A binder for this site has to reconcile two kinds of chemistry: aliphatic and aromatic side chains on the target's strands, which tend to avoid water, and loops in which charged arginine and lysine mingle with proline and tyrosine. The target is a 2'-5' RNA ligase family protein from Actinocorallia, and the starting design is a helical minibinder of 64 residues. All structures and outcomes here are computed, and none is measured by experiment.

Target sequence: MADEPTPYRTGTTALIVAVPEAEPVVARWRHRYDHAAAAGARAHVTVLFPFLDANRIDATVVSELAQMFARHQKFTARFRRTARRPSILYLPAEPADRFSRLTKDVVARWPDCPPYGGKYPGTVPHLTVAIRRPDLILDQVDRGLTDHLPLTAAITSVDLVAFEGRSWHRHHSFELGRRAW

Starting binder sequence: SSFSDLSEEEEEEIFEEYKEIQEENFGKYSFSEIREKFEEYLSANFPDLSDEDKEELIHFYMSF

Computed backbone of the complex, before any changes:
């Protein structure tokens, strides 16, 4: 396996929802066509990237994240179709509002961590399959995915992941709550 | 529309400059400010890139 350079810096972190149910369908495409997957990130919906640098995440931050996410109910997500932007093929995550509320709470508490550096407020929750690829590649991936949709996933936790050395690693998993009453 | 008009050498140059911007500014500036510096670099050094091409590059480097 050749060591491919990545745009990630050691100590960079993200908050994600893992979607292991998608792996059988998307893993081979993501490994080839999504640099995050090549760097060890499994299929996911990003809640917030970048989050705080790893050296700023202490027990207080971890406790705050645990309490924050416990206030959100577990839910079922669906990935029913492919969608595209120039050079990108992705699966929209439904219901979008349940994912967006996770992001909103994190940004409200850590406003110095706006999504994607502030350029894309209110991003549509999604699972990226291919990024920065020509239409010919996106067409091939699209055809390979269509018969395997829809996907259903149980959303039970948010993970804190960090880039260390050459790959992404999970450091914490924060359980979502049950209905409060 | 086309994917990108950048040569392989230009893409490598952009990658290395992004890594330098991260290293020089991490801990000193917010991620929004790092993004702004990268956008300024692209505009100054690749003025023929469309706004869409710059946005694609920024998204590629600054998304997860």
């Amino acid at each position: 396996m050749a060591d491919e350079p990545t745009p990630y810096r050691t100590g960079t972190t993200a908050l994600i929802v893992a979607v292991p149910e998608a792996e059988p369908v998307v893993a081979r495409w993501r490994h080839r066509y999504d640099h995050a997957a090549a760097a060890g990130a499994r299929a996911h919906v990003t809640v917030l990237f970048p989050f705080l640098d790893a050296n700023r995440i202490d027990a207080t931050v971890v406790s705050e994240l645990a309490q924050m996410f416990a206030r959100h109910q577990k839910f079922t997500a669906r990935f029913r179709r492919t969608a595209r932007r120039p050079s990108i093929l992705y699966l929209p995550a439904e219901p979008a509002d349940r994912f967006s509320r996770l992001t909103k709470d994190v940004v409200a508490r850590w406003p110095d961590c706006p999504p994607y550096g502030g350029k894309y407020p209110g991003t549509v929750p999604h699972l990226t399959v291919a990024i920065r690829r020509p239409d010919l590649i996106l067409d091939q991936v699209d055809r390979g995915l269509t018969d395997h949709l829809p996907l259903t996933a149980a959303i039970t936790s948010v993970d804190l992941v960090a880039f260390e050395g050459r790959s992404w690693h999970r450091h914490h998993s924060f359980e979502l709550g049950r209905r409060a009453w | 529309s086309s994917f990108s008009d950048l040569s392989e050498e230009e893409e490598e140059e952009i990658f290395e400059e992004y890594k330098e911007i991260q290293e020089e500014n991490f801990g000193k500036y917010s991620f929004s400010e790092i993004r702004e510096k990268f956008e300024e670099y692209l505009s100054a050094n690749f003025p023929d890139l469309s706004d869409e091409d710059k946005e694609e590059l920024i998204h590629f480097y600054m998304s997860f």

Each round modifies the current lead, initially the starting design, and substituted residues always belong to the binder. The first round changes Phe3 to Ile and Glu55 to Val. Phe3, in the opening loop, rests against target Ser87, Arg132, Arg133 and Pro134, while Glu55 in helix 3 hydrogen-bonds to target Tyr120. Compared with the current lead, the pair produces looser predicted binding. No reliable pose emerges, so the loss of the ring and the loss of the hydrogen bond remain equally possible causes.

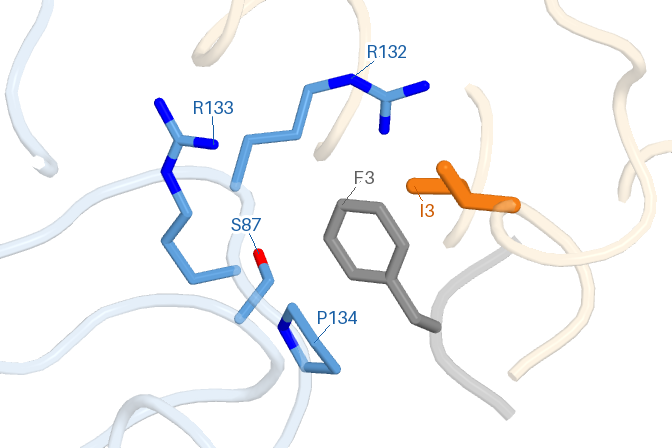
Phe3 to Ile, overlaid on the earlier pose, with the old side chain gray, the new one orange, and target Ser87, Arg132, Arg133 and Pro134 blue. Throughout, dashed lines are the polar contacts of just the one model drawn; the text counts only contacts that most of the models share.

The second round combines Leu6 to Gln with His59 to Met. Loop residue Leu6 grazes target Arg132, and His59 in helix 3 lies against target Ile88. Once these substitutions are introduced, the modelled interaction weakens. The binder cannot be placed with confidence, although flexible methionine may be a poor replacement for a flat ring.

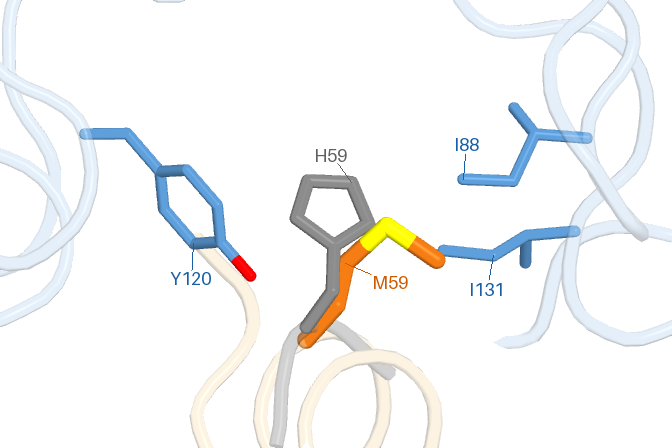
His59 to Met, overlaid on the earlier pose beside target Ile88, Tyr120 and Ile131.

Two loop substitutions follow, Ser4 to Pro and Phe26 to Tyr. Ser4 brushes target Arg132, and Phe26 contacts target Arg9 and Asp53. With the binder so modified, its predicted affinity falls. Proline could constrain the backbone unfavorably, but there is no dependable structure to support that explanation.

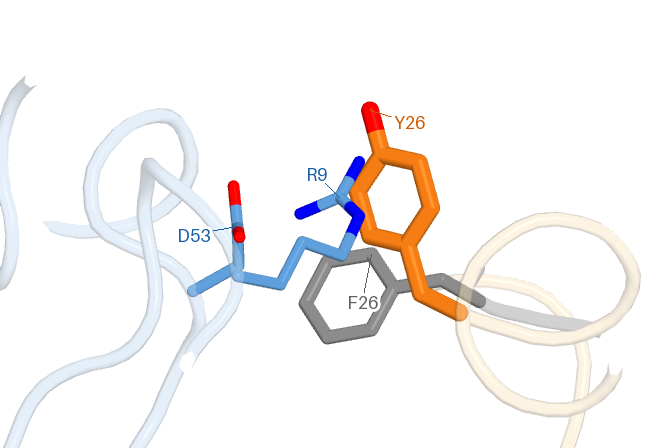
Phe26 to Tyr, overlaid on the earlier pose beside target Arg9 and Asp53.

The fourth round pairs Phe26 to Tyr with Phe64 to Trp. The terminal Phe64 occupies a pocket lined by target Tyr8, Ala14, Ile16, Ala36, Ala41, His44, Phe49, Val161 and Trp168. In the predictions, this variant looks like a much worse binder than the current lead. Its pose is uncertain. The indole may be too large for the pocket, though its effect is not isolated.

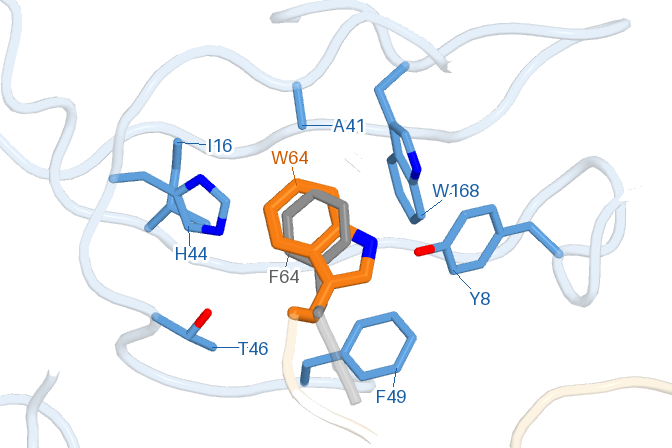
Phe64 to Trp among target Tyr8, Ile16, His44, Phe49 and Trp168.

Next come neighbors in helix 3, His59 to Tyr and Phe60 to Tyr. His59 touches target Ile88, while Phe60 meets target His35, Ile131 and Arg132 and hydrogen-bonds through its backbone to His35. Under these substitutions, computed affinity moves sharply upward, and both are carried forward.

Tyr59 reaches target Arg85, Tyr120 and Ile131 as well as Ile88, whereas Tyr60 keeps its predecessor's contacts. Hydrogen bonds also appear from binder Gln22 to the target Pro7 backbone and from the binder Phe64 backbone to target Tyr116. The broader packing of the larger ring at position 59 is a plausible reason, but neither tyrosine can be credited alone.

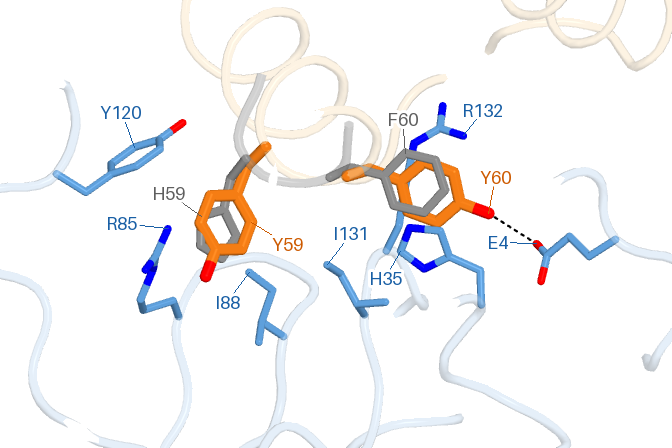
His59 to Tyr and Phe60 to Tyr with target His35, Arg85, Ile88, Tyr120, Ile131 and Arg132.

The sixth round changes Glu23 to Ile and Tyr61 to Glu. Glu23 in helix 1 now only skims target Arg9, and Tyr61 in helix 3 sits against target Pro7. There is reason to expect that the pair makes binding much weaker. No trustworthy pose results, but a carboxylate would plausibly suit the nonpolar proline ring less well than an aromatic face does.

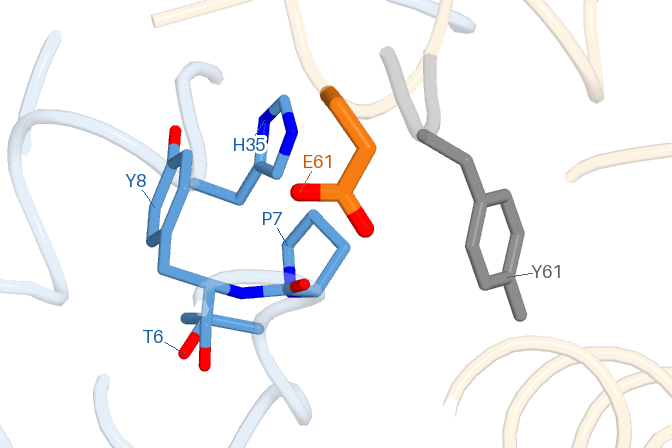
Tyr61 to Glu, overlaid on the earlier pose beside target Thr6, Pro7, Tyr8 and His35.

Lys19 to Met is then combined with Tyr60 to Asn. Lys19 in helix 1 hydrogen-bonds to the target Tyr8 backbone, and Tyr60 spans target His35, Ile131 and Arg132. Relative to the current lead, the result is looser predicted binding. Met19 leans on target Pro7, and Asn60 trades His35 for hydrogen bonds to the backbones of target Pro86 and Arg132. These polar contacts apparently fail to make up for the lost ring.

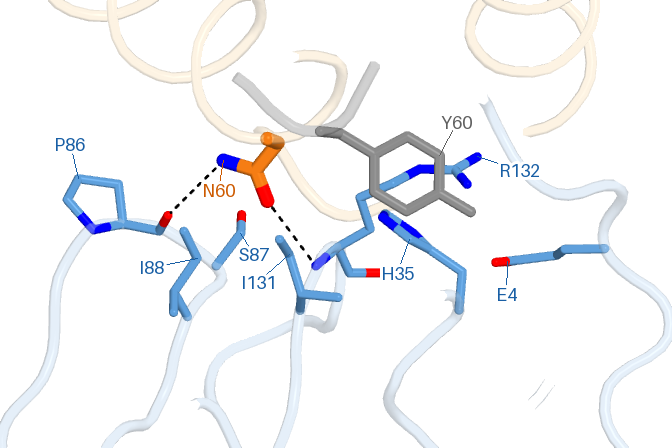
Tyr60 to Asn near target His35, Pro86, Ile88 and Arg132.

The eighth round introduces Glu11 to Lys and Tyr60 to His. Glu11 in helix 1 forms a salt bridge with target Arg132, which Tyr60 also touches. Once both are in place, the computed interaction weakens greatly. Lys11 scarcely reaches target Ser87, while His60 leaves target His35 and bonds to the Pro86 backbone. Reversing a charge beside arginine probably compounds the loss of packing.

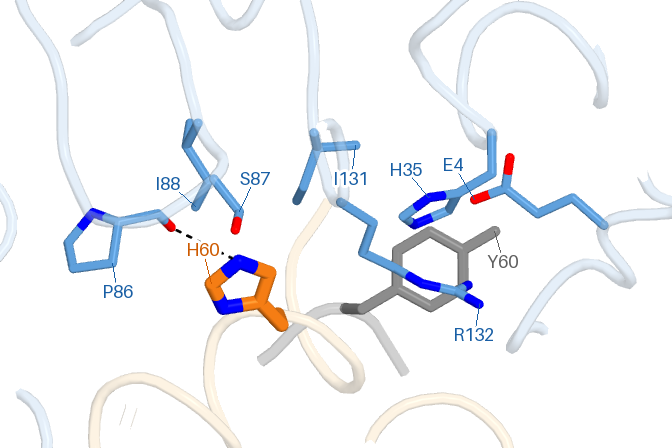
Tyr60 to His near target His35, Pro86, Ser87 and Arg132.

Glu23 to Gln and Tyr60 to Leu alter, respectively, a marginal contact with target Arg9 and the ring beside target His35. With this modification, predicted affinity falls steeply. Gln23 has no stable partner, and Leu60 contacts target Ser87, Ile88, Ile131 and Arg132 but not His35. The binder shifts and its Glu11 salt bridge disappears, suggesting that hydrophobicity alone is insufficient at position 60.

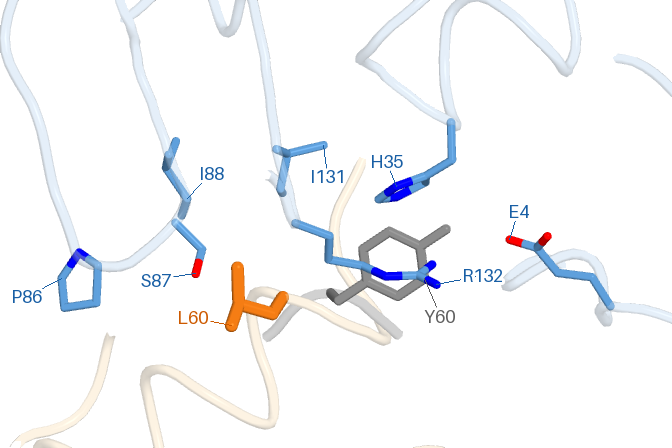
Tyr60 to Leu near target His35, Ser87, Ile88, Ile131 and Arg132.

The tenth round changes Ser1 to Asp and Phe31 to Val. The terminal Ser1 touches target Pro86, and Phe31 in helix 2 covers target Phe49, Pro50 and Tyr116. As modelled, the variant looks like a worse binder than the current lead. Asp1 lies at the fringe of target Asp135, and Val31 retains only Pro50, probably because valine is too short to reach the flanking aromatic rings.

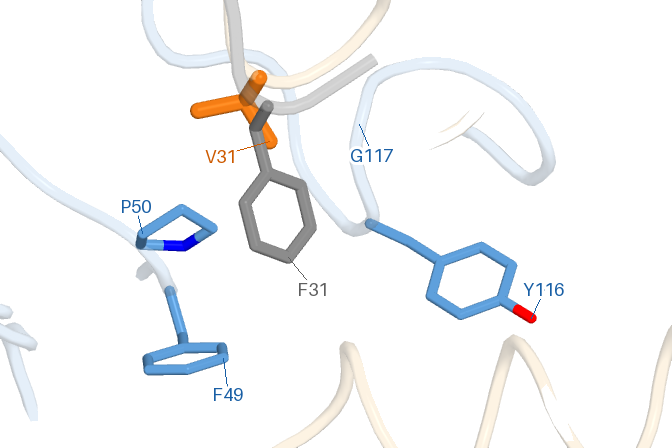
Phe31 to Val beside target Phe49, Pro50, Tyr116 and Gly117.

Within helix 1, Glu11 to Tyr accompanies Tyr18 to Ile. Glu11 pairs with target Arg132, and Tyr18 rests on target Pro7. These substitutions can be expected to make binding far weaker. The variant has no well-defined placement, so blaming the missing charge or the missing ring at position 18 remains conjecture.

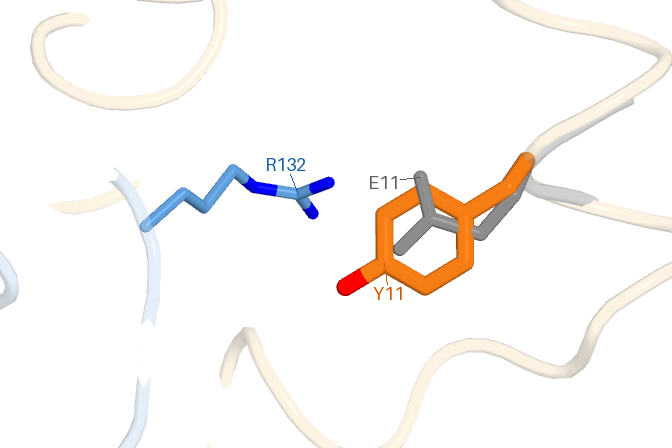
Glu11 to Tyr, overlaid on the earlier pose beside target Arg132.

The twelfth round joins Phe26 to Leu with Tyr60 to Gln. Phe26 lies along target Arg9, and Tyr60 against target His35, Ile131 and Arg132. Set against the current lead, the pair produces much looser computed binding. Leu26 preserves the Arg9 contact, but Gln60 gives up His35 and bonds to the target Pro86 backbone. Binder Glu11 again loses its salt bridge, so the ring at position 60 may help position the surrounding interface.

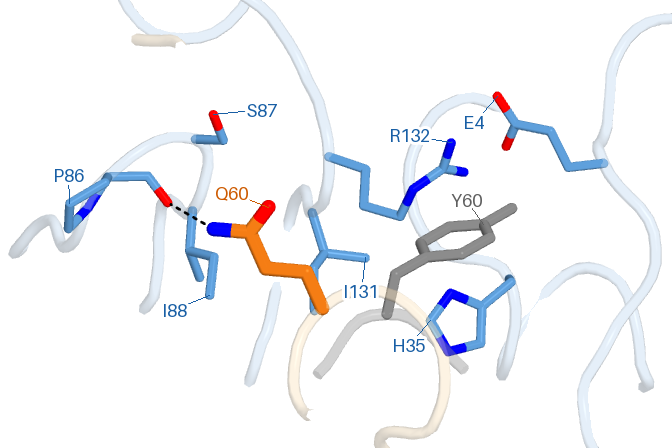
Tyr60 to Gln near target His35, Pro86, Ile131 and Arg132.

Tyr59 to Asp and Phe64 to Leu come next. Tyr59 contacts target Arg85, Ile88, Tyr120 and Ile131, and Phe64 fills the pocket. Once they are replaced, the predicted interaction weakens. Asp59 keeps only Tyr120, to which it hydrogen-bonds. Leu64 retains its backbone hydrogen bonds but packs against just target His44, Phe49 and Trp168. Both smaller side chains probably leave nonpolar surface uncovered.

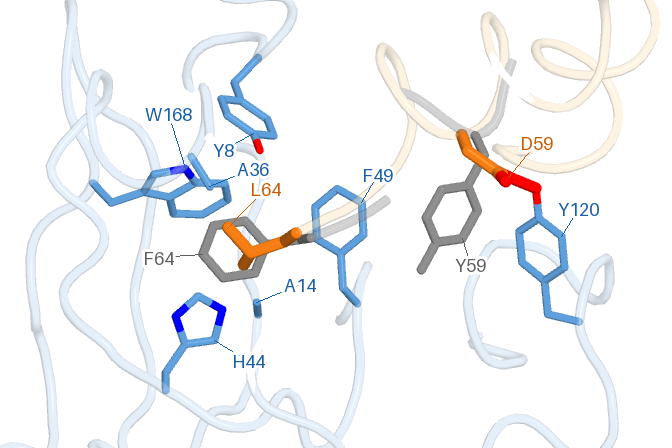
Tyr59 to Asp and Phe64 to Leu with target His44, Phe49, Tyr120 and Trp168.

The fourteenth round changes Phe3 to Arg and Phe64 to Ile, affecting the ring on target Arg132, Arg133 and Pro134 and the ring in the pocket. Through these substitutions, the binder's modelled affinity falls. Arg3 finds no lasting contact, perhaps repelled by the target arginines. Ile64 touches target Ala41, Thr46, Phe49 and Trp168 without the former backbone hydrogen bonds, and seems to underfill the pocket.

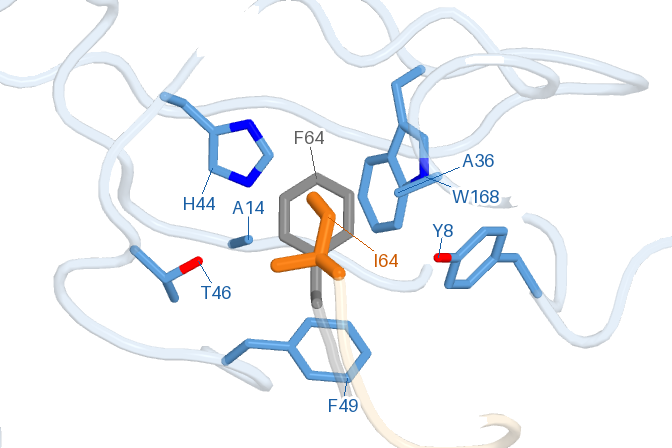
Phe64 to Ile among target Tyr8, His44, Thr46, Phe49 and Trp168.

Gln22 to Trp is then paired with Tyr60 to Val. Gln22 in helix 1 hydrogen-bonds to the target Pro7 backbone, and Tyr60 adjoins target His35. The variant looks, by prediction, like a far worse binder than the current lead. Trp22 merely brushes target Pro7 and Arg9, and Val60 reaches only target Ile88 and Arg132. Lost hydrogen bonds and reduced packing may both contribute.

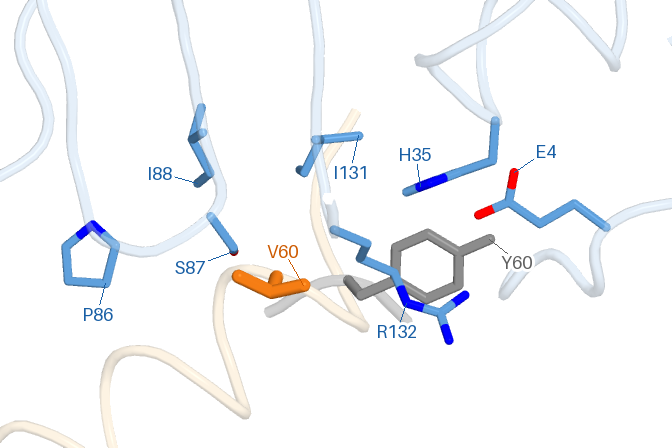
Tyr60 to Val near target His35, Ile88, Ile131 and Arg132.

The sixteenth round changes Glu23 to Asp and Lys28 to His. Glu23 makes only a glancing contact with target Arg9, and loop residue Lys28 has no consistent target partner. Under this pair, predicted affinity moves upward, and the variant becomes the current lead.

Neither new side chain contacts the target steadily, so direct contacts do not explain the gain. The backbones of binder Gln22 and Gly27 now hydrogen-bond to target Arg9 as binder Phe26 releases it, and binder Ser32 bonds to the target Gly117 backbone. The substitutions may act indirectly, by reshaping the turn after helix 1.

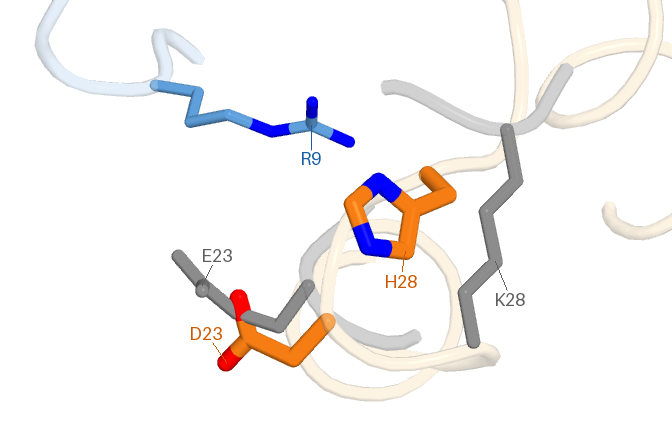
Glu23 to Asp and Lys28 to His with target Arg9.

Phe15 to Tyr and Phe26 to Pro follow. Phe15 in helix 1 lies on target Pro5 and Thr6, while Phe26 now has no regular contact. There is reason to expect binding that is neither stronger nor weaker, and the current lead is retained. Tyr15 keeps the packing and adds a hydrogen bond to the Thr6 backbone, and Pro26 grazes target Arg9. Binder Lys19 and Gly27 lose their bonds to Thr6 and Arg9, respectively, which may cancel any benefit.

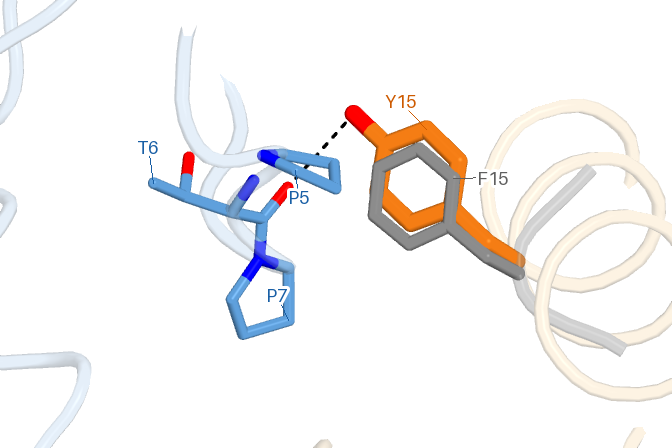
Phe15 to Tyr beside target Pro5, Thr6 and Pro7.

The eighteenth round combines Phe3 to Ile with Tyr60 to His. Both original rings touch target Arg132, with Phe3 extending to target Arg133 and Pro134, and Tyr60 to target His35 and Ile131. Compared with the current lead, the pair gives looser predicted binding. Ile3 hardly reaches target Ser87, and His60 again exchanges His35 for the target Pro86 backbone. Neither smaller residue seems able to span its predecessor's patch.

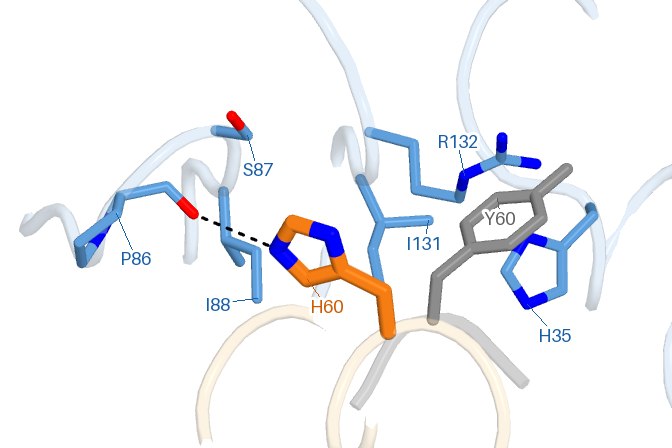
Tyr60 to His near target His35, Pro86, Ile88 and Arg132.

The best design overall comes from the sixteenth round. It carries Glu23 to Asp, Lys28 to His, His59 to Tyr and Phe60 to Tyr, has a confidently modelled interface, and is predicted to bind far better than the starting design.

Final binder sequence: SSFSDLSEEEEEEIFEEYKEIQDENFGHYSFSEIREKFEEYLSANFPDLSDEDKEELIYYYMSF

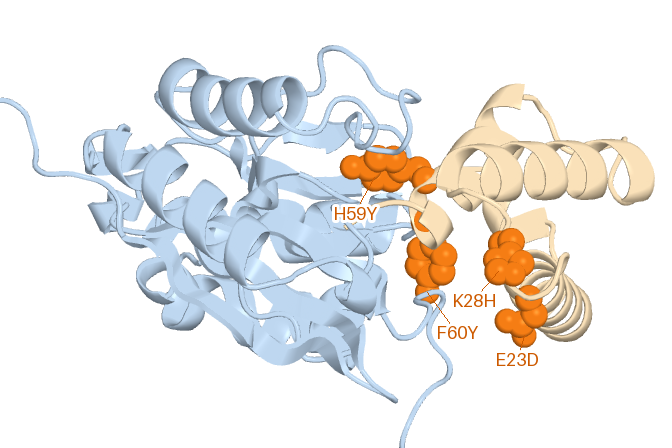
The final complex, with the target pale blue, the binder pale orange and the substituted side chains as orange spheres.

The predictions favor an aromatic binding face, although paired substitutions make each positional preference an inference. Binder position 64 suits phenylalanine, which appears to fill the target pocket better than leucine or isoleucine, without the bulk of tryptophan. Tyrosines are favored at 59 and 60, the first spanning target Ile88, Tyr120 and Ile131, and the second linking target His35 with Arg132. Of the residues tried at 60, only phenylalanine and tyrosine keep the His35 contact.

Around this core, the predictions favor retaining binder Phe3 and Phe31, the Tyr18 and Tyr61 rings against target Pro7, and an acidic residue at position 11 opposite target Arg132. Binder Asp23 and His28 are favored together, possibly because they help present backbone groups to target Arg9. The changes to avoid are positive charges beside target Arg132 and smaller side chains in place of well-packed rings, even when the replacement offers a new hydrogen bond.